# Reshaping a minibinder against the Lj965 prophage protein

Our target was the Lj965 prophage protein: MLTQSEADALIAVPKRMLEPSLIELPSRGQRKCYPAKSADGRSDFLFDVRVSGVKVSNRTCQERVHVSEVLLRLDMDGPPHDNPDGQEIIGPHLHVYREGFAARWAYPVPAEILRYGHLLPDIFYGFLEYCNVIDIPSIQGGLPI

Our starting minibinder was: MDDFDYRAAFEDYARRREENPGGFFPGAWDTYDRLEELRSPAAIDFVLDILDELGLDKAPGQLFADDLRNLRRWIAR

Modelled complex:
Amino acid sequence: MLTQSEADALIAVPKRMLEPSLIELPSRGQRKCYPAKSADGRSDFLFDVRVSGVKVSNRTCQERVHVSEVLLRLDMDGPPHDNPDGQEIIGPHLHVYREGFAARWAYPVPAEILRYGHLLPDIFYGFLEYCNVIDIPSIQGGLPI
Amino acid sequence: MDDFDYRAAFEDYARRREENPGGFFPGAWDTYDRLEELRSPAAIDFVLDILDELGLDKAPGQLFADDLRNLRRWIAR
């Protein structure tokens, strides 16, 4: 379990993908995991991408630290989410780690994540940039959505 | 697969992840994808009961349980 100060620092820290040349995204009904490390070498991160097999527009991008701690998770076109205070968030949303709540709090997607477009490669690039991944490799594959 | 052993997967995770029993774990997305395809509220309730029994639906790691509850409501609409 992370304090909020630790989580905020891990979200902000510069990171590099371990495989620097190409990110190949999953197809319908698949998921992939892409390891990264903080630029200072002290922390290990995992980036996940999932495409629903039922509804291909339902895509998830996720940042984990310490194998299992979800820092950020972007849900595109999935079910509405009820926040811990009972507020329903409809449409695309970003889960953010809150001490004592894990990543159960969600907010409307920050505009900067979507600045490169709404196809999965564009979304994942924006997500990686939002997570402060530097020297982002080329991203391709998956569905044209 | 229809016969995924939900209990065995979650028991193994709970035993090994004592510090963060509700964090992201192997099989979470496999479980979610299977339940999304099945569209069965009863199957979702079955998995939620396992999570409750094992304490994996407690804060701070309740996110997967939230995902299942949201899915359950979504397929009911």

The structures and binding effects that follow are all computed, and only experiments could confirm them.

## Helix 4 and the loop before it

We began with the binder swaps P60I/L63I. P60, in a loop, only grazed the target, while L63, on helix 4, rested against target R73, A103 and R104. Predicted affinity was lower, so the start remained the parent sequence. I60 made no lasting contact, and I63 traded target R104 for H95. Perhaps isoleucine, which branches nearer the backbone, fitted this surface less well.

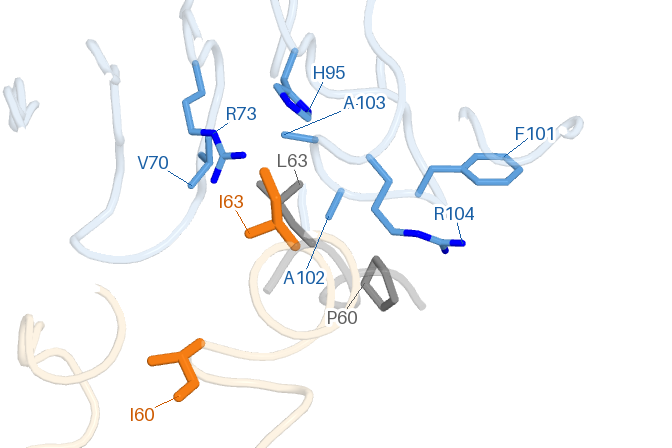
P60I/L63I near target R73, H95, A103 and R104, with old side chains gray, new ones orange and target residues blue. These views use one predicted model apiece and draw its polar contacts as dashes; the text follows the consensus of the predictions, so the two can differ.

Next came E37F/D66N/D67H. E37, on helix 2, brushed target V54, and helix 4's D66 and D67 formed salt bridges with target R104 and R73, respectively. This mutant was predicted to bind far more weakly. It could not be placed reliably, but removing acids that faced arginines was a plausible cause.

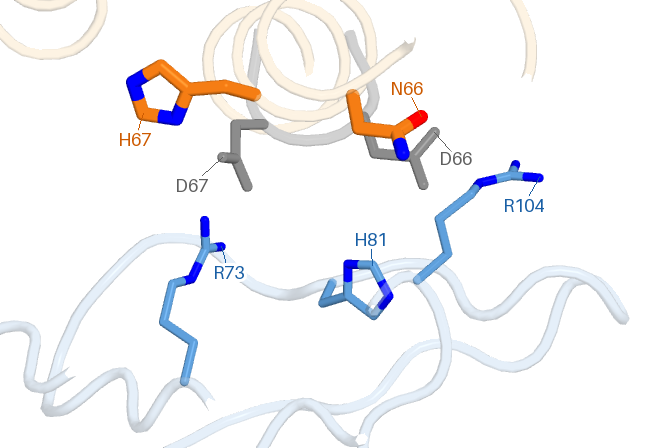
D66N/D67H laid onto the earlier pose, beside target R73, H81 and R104.

## Helix 2 and the binder's loops

In E36A/P60D, the loop proline changed along with helix 2's E36, which had bridged to target R50, hydrogen-bonded to S52 and N58, and touched V54. Predicted affinity was about the same, and the parent sequence stayed. A36 lost those contacts, D60 grazed target S68, and the binder shifted, bringing L63 against target V70. The rearrangement may have compensated for the missing glutamate.

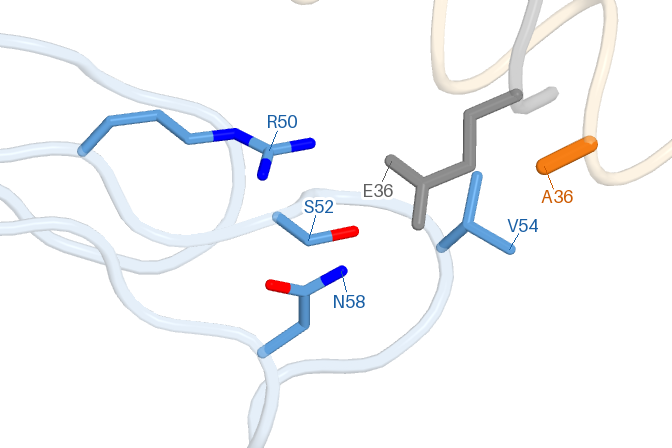
E36A beside target R50, S52, V54 and N58.

Y13T/F24W changed a helix 1 tyrosine with no stable target contact and helix 2's F24, which lay against target Q62, R64, S68 and V70 and shared a backbone hydrogen bond with S68. Predicted binding was essentially unchanged, and neither swap was kept. W24 merely skimmed target Q62, but new helix 4 contacts with target V70 and H81 possibly offset the loss.

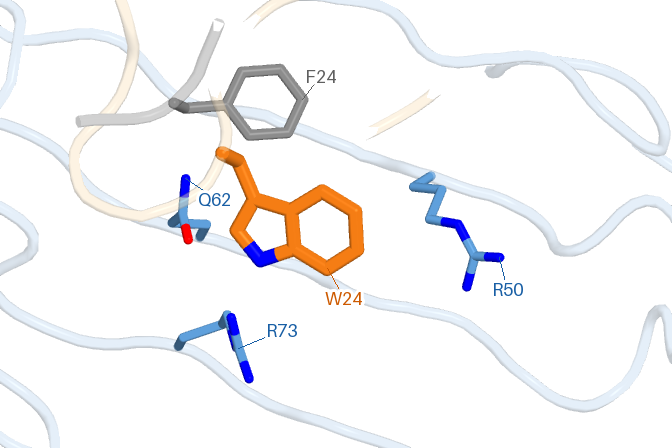
F24W near target R50, Q62 and R73, with the old binder laid onto the new pose.

G23Q/A59W/L63E replaced the helix 4 leucine and two small residues, G23 brushing target S68 and A59 brushing target G100. The swaps were predicted to weaken binding. Q23 settled against target S68, and W59 against target M1, G100 and F101, yet E63 only grazed target A102. Losing the leucine's nonpolar packing probably outweighed those gains.

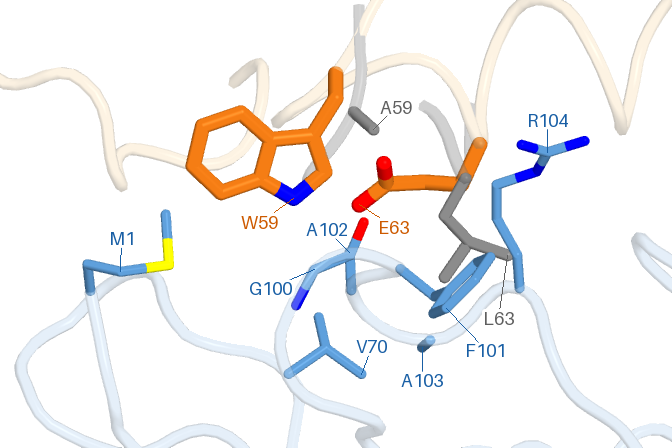
A59W/L63E among target M1, G100, F101, A102 and R104.

## Along both contact helices

Then we had N20K/D30N/R73Y. Loop residue N20 skimmed target S68 and E69, helix 2's D30 paired with target R31, and the binder's own R73, on helix 4, bridged to target D82 and E88. Predicted affinity was much lower. K20 had no lasting partner, N30 hydrogen-bonded to target R31, and Y73 leaned on target P80. Giving up salt bridges on both helices likely hurt.

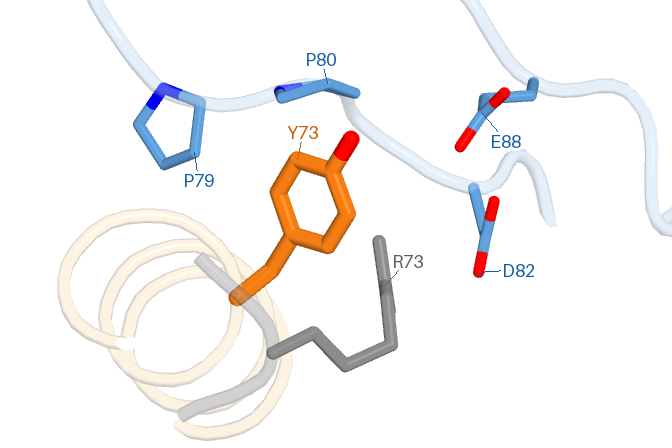
Binder R73Y beside target P79, P80, D82 and E88.

D33N/P60D/W74R altered the loop proline, D33, which paired with target R50, and W74, which lay on target K55, G78 and P79. This was predicted to destabilize the complex. In a shifted pose, N33 only brushed target V54 and K55, D60 was disengaged, and R74 touched target P80. Neutralizing D33 may have loosened helix 2, though no mutant isolated that swap.

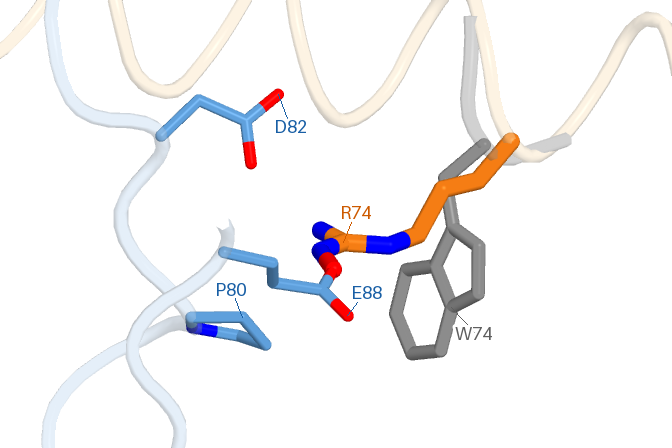
W74R near target P80, D82 and E88, with the old binder laid onto the new pose.

In R17K/W29Q, helix 1's R17 had no regular partner, whereas helix 2's W29 spread across target R31, D48, R50, T60 and Q62. The mutant was predicted to bind more weakly. Q29 retained only target R50, and the binder slid. Glutamine presumably could not cover these strands as the broad indole ring had.

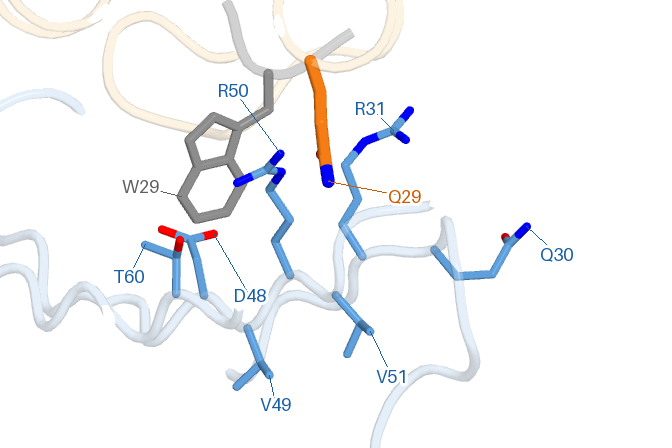
W29Q against target R31, D48, R50 and T60.

F25I/W74E combined a swap at F25, which made no lasting contact, with another at the tryptophan lying on target K55, G78 and P79. Predicted affinity was higher, and this became the parent sequence. I25 stayed uninvolved, E74 touched target P79, and binder D66 and R73 gained packing against target H81 and D82, respectively. Helix 4 may have seated better, but neither swap could be credited alone.

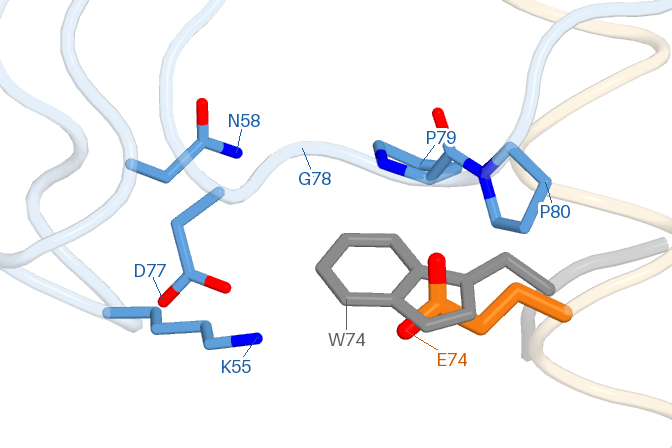
W74E beside target K55, G78, P79 and P80.

On that background came E36Y/L63D. E36 engaged target R50, S52 and V54, and L63 sat against target R73 and A103. The pair was predicted to weaken binding greatly. No trustworthy pose emerged, so we could only suspect that a bulky ring at 36, a charge replacing the leucine, or both were responsible.

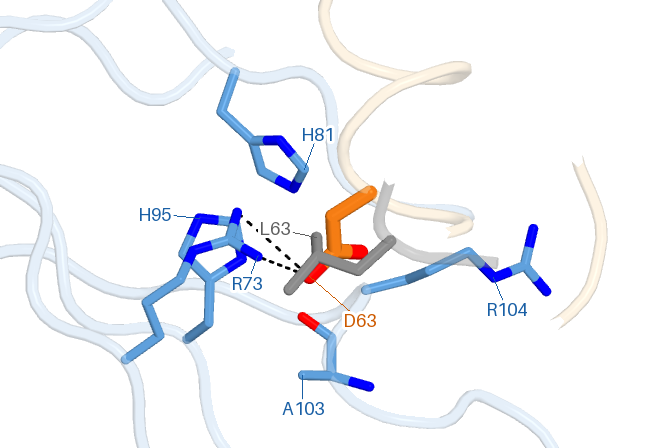
L63D near target R73, H95, A103 and R104.

F24H/R73Y changed the phenylalanine lying on target Q62, R64, S68 and V70, and the binder arginine paired with target D82. This mutant was predicted to bind much more weakly. H24 held target R64 and S68, but Y73 found no stable partner, and binder D66 and N70 lost target H81. Both mutants carrying R73Y fared badly, suggesting that its salt bridge helped anchor helix 4.

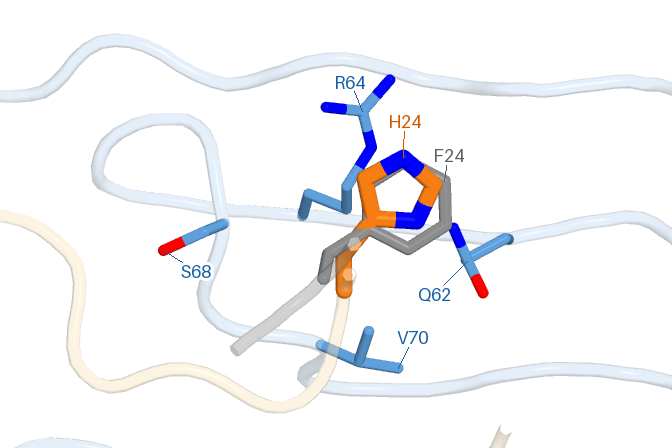
F24H beside target Q62, R64, S68 and V70.

With E36P/L63Y we returned to the glutamate facing target R50 and the leucine on target R73 and A103. The swaps were predicted to destabilize the complex severely. There was no reliable pose to inspect, although proline could have disrupted helix 2, and tyrosine may have been too large for the leucine's site.

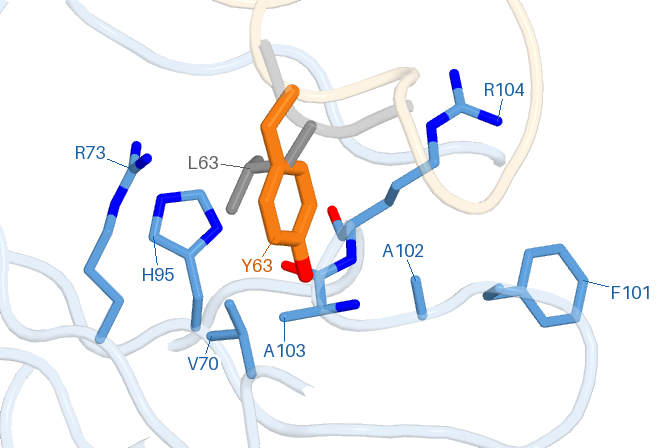
L63Y laid onto the earlier pose, among target V70, R73, H95 and A103.

F24L/Y32K/N70T replaced F24 on its patch around target R64, Y32 against target R50, and N70, which touched target P80 and hydrogen-bonded to H81. Predicted affinity was far lower. K32 disengaged, T70 met target D82, and L24 moved onto the surface W29 had covered, while W29 lost target R31 and D48. That displacement of helix 2 may explain the decline.

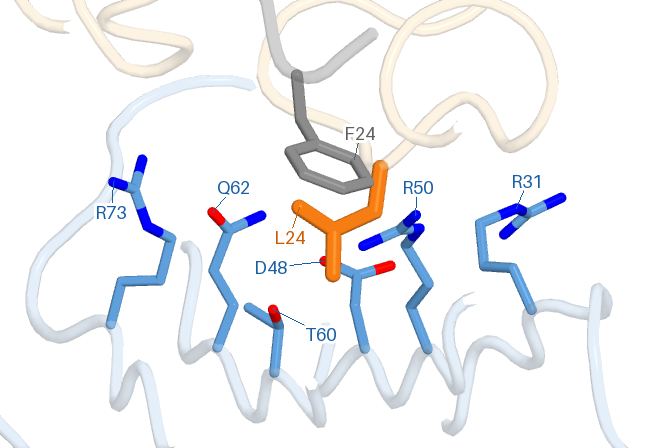
F24L near target R31, D48, R50, T60 and Q62, with the old binder laid onto the new pose.

In G27V/P60A/N70D, helix 2's G27 had no lasting contact, P60 grazed target M1 and A102, and N70 sat against target P80 and H81. The mutant was predicted to bind far more tightly and became the parent sequence. D70 kept the asparagine's contacts and added a hydrogen bond to the backbone of target D82, plausibly because a carboxylate is a good acceptor for a backbone NH. V27 and A60 made no stable contacts but might have influenced the binder's shape. Meanwhile, I25 reached target R64 as F24 left it.

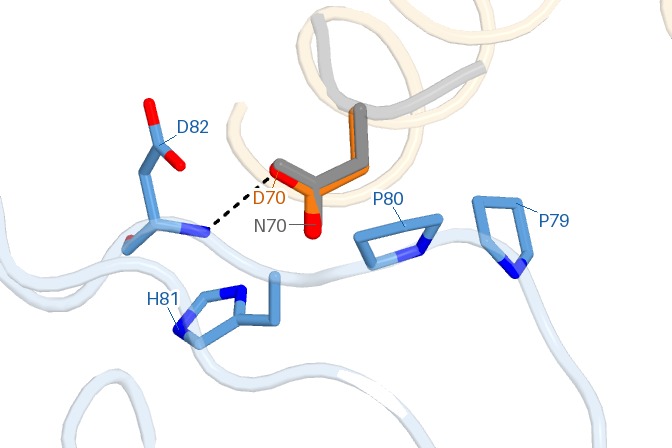
N70D beside target P79, P80, H81 and D82.

## Around target R50 and H81

Y32D/E36W changed two helix 2 partners of target R50, with E36 also reaching target S52, V54 and N58. This was predicted to weaken binding sharply. Without a dependable pose, contacts could not explain it, but lost aromatic packing at 32 and crowding at 36 were both possible.

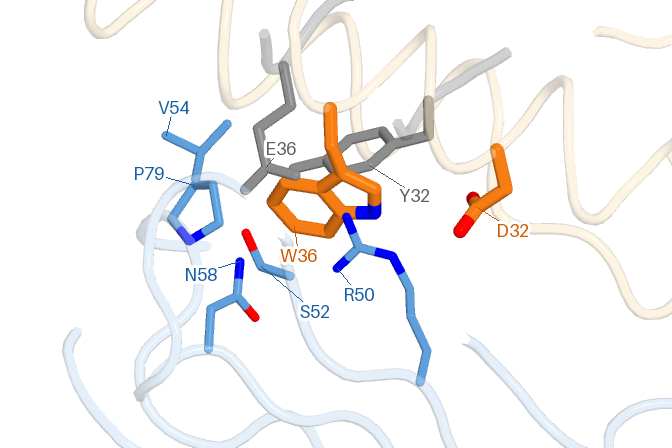
Y32D/E36W laid onto the earlier pose, near target R50, S52, V54 and N58.

D30E/R69Y/D70E lengthened the acids facing target R31 and H81 and replaced helix 4's R69, which sat near the similarly charged target R104. Predicted affinity hardly moved, so the parent sequence stood. E30 and E70 preserved the aspartates' contacts, suggesting that charge mattered more than length. Y69 had no steady partner, and removing the possible repulsion brought no evident gain in this combination.

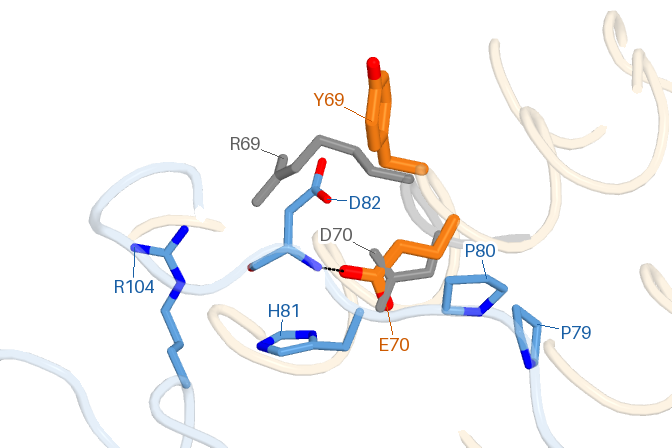
R69Y/D70E near target P80, H81, D82 and R104.

Y32W/E36R/R69M again replaced those two partners of target R50, plus the arginine near target R104. The mutant was predicted to bind more weakly. W32 turned to target N58 and P79, and M69 made no lasting contact. R36 hydrogen-bonded to target N58 and the D77 backbone but lay close to target K55. Exchanging a salt bridge for neighboring positive charges was a likely cost.

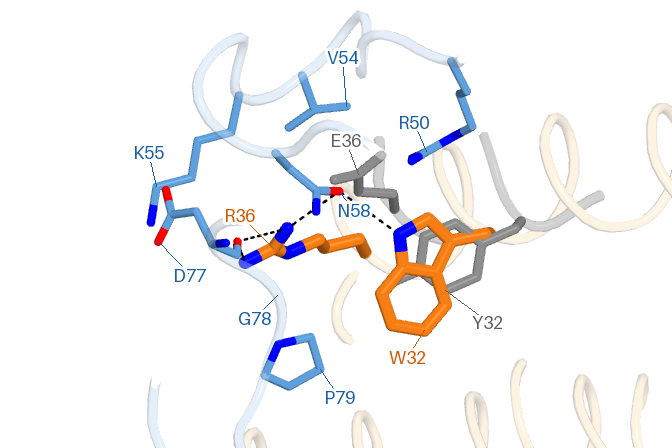
Y32W/E36R among target R50, K55, N58, D77 and P79.

## The whole interface

The best design carried F25I/G27V/P60A/N70D/W74E and was predicted to bind far more tightly than the start, with a confidently modelled interface.

Its sequence was: MDDFDYRAAFEDYARRREENPGGFIPVAWDTYDRLEELRSPAAIDFVLDILDELGLDKAAGQLFADDLRDLRREIAR

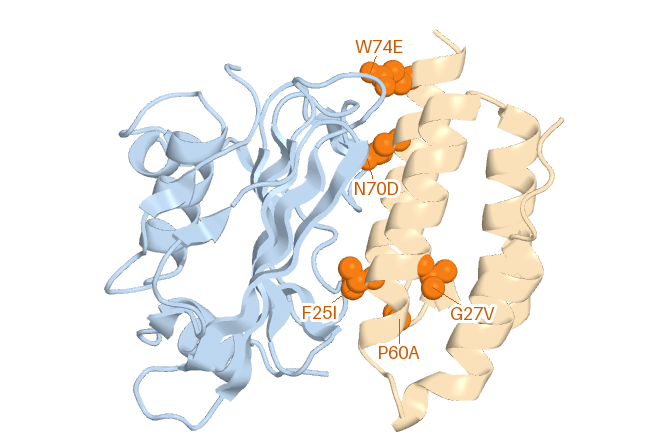
The final complex, with the target pale blue, the binder pale orange and side chains differing from the start as orange spheres.

So what did this target want? The predictions favored acids facing its arginines, alongside well-fitted nonpolar side chains. On binder helix 2, that meant a broad aromatic at W29, Y32 against target R50, and acids at 30, 33 and 36 facing target R31 and R50. On helix 4, it meant leucine at 63, acids at 66 and 67 for target R104 and R73, aspartate or glutamate at 70 beside target H81, and arginine at 73 for target D82. Glutamate at 74 and isoleucine at 25 were favored as a pair.

The predictions disfavored mutants that replaced binder W29, Y32, L63 or R73, neutralized the acids at 30, 33, 66 or 67, or put an aromatic, proline or arginine at 36, where alanine was tolerated. Because every mutant combined swaps, each of these single-position preferences remains an inference.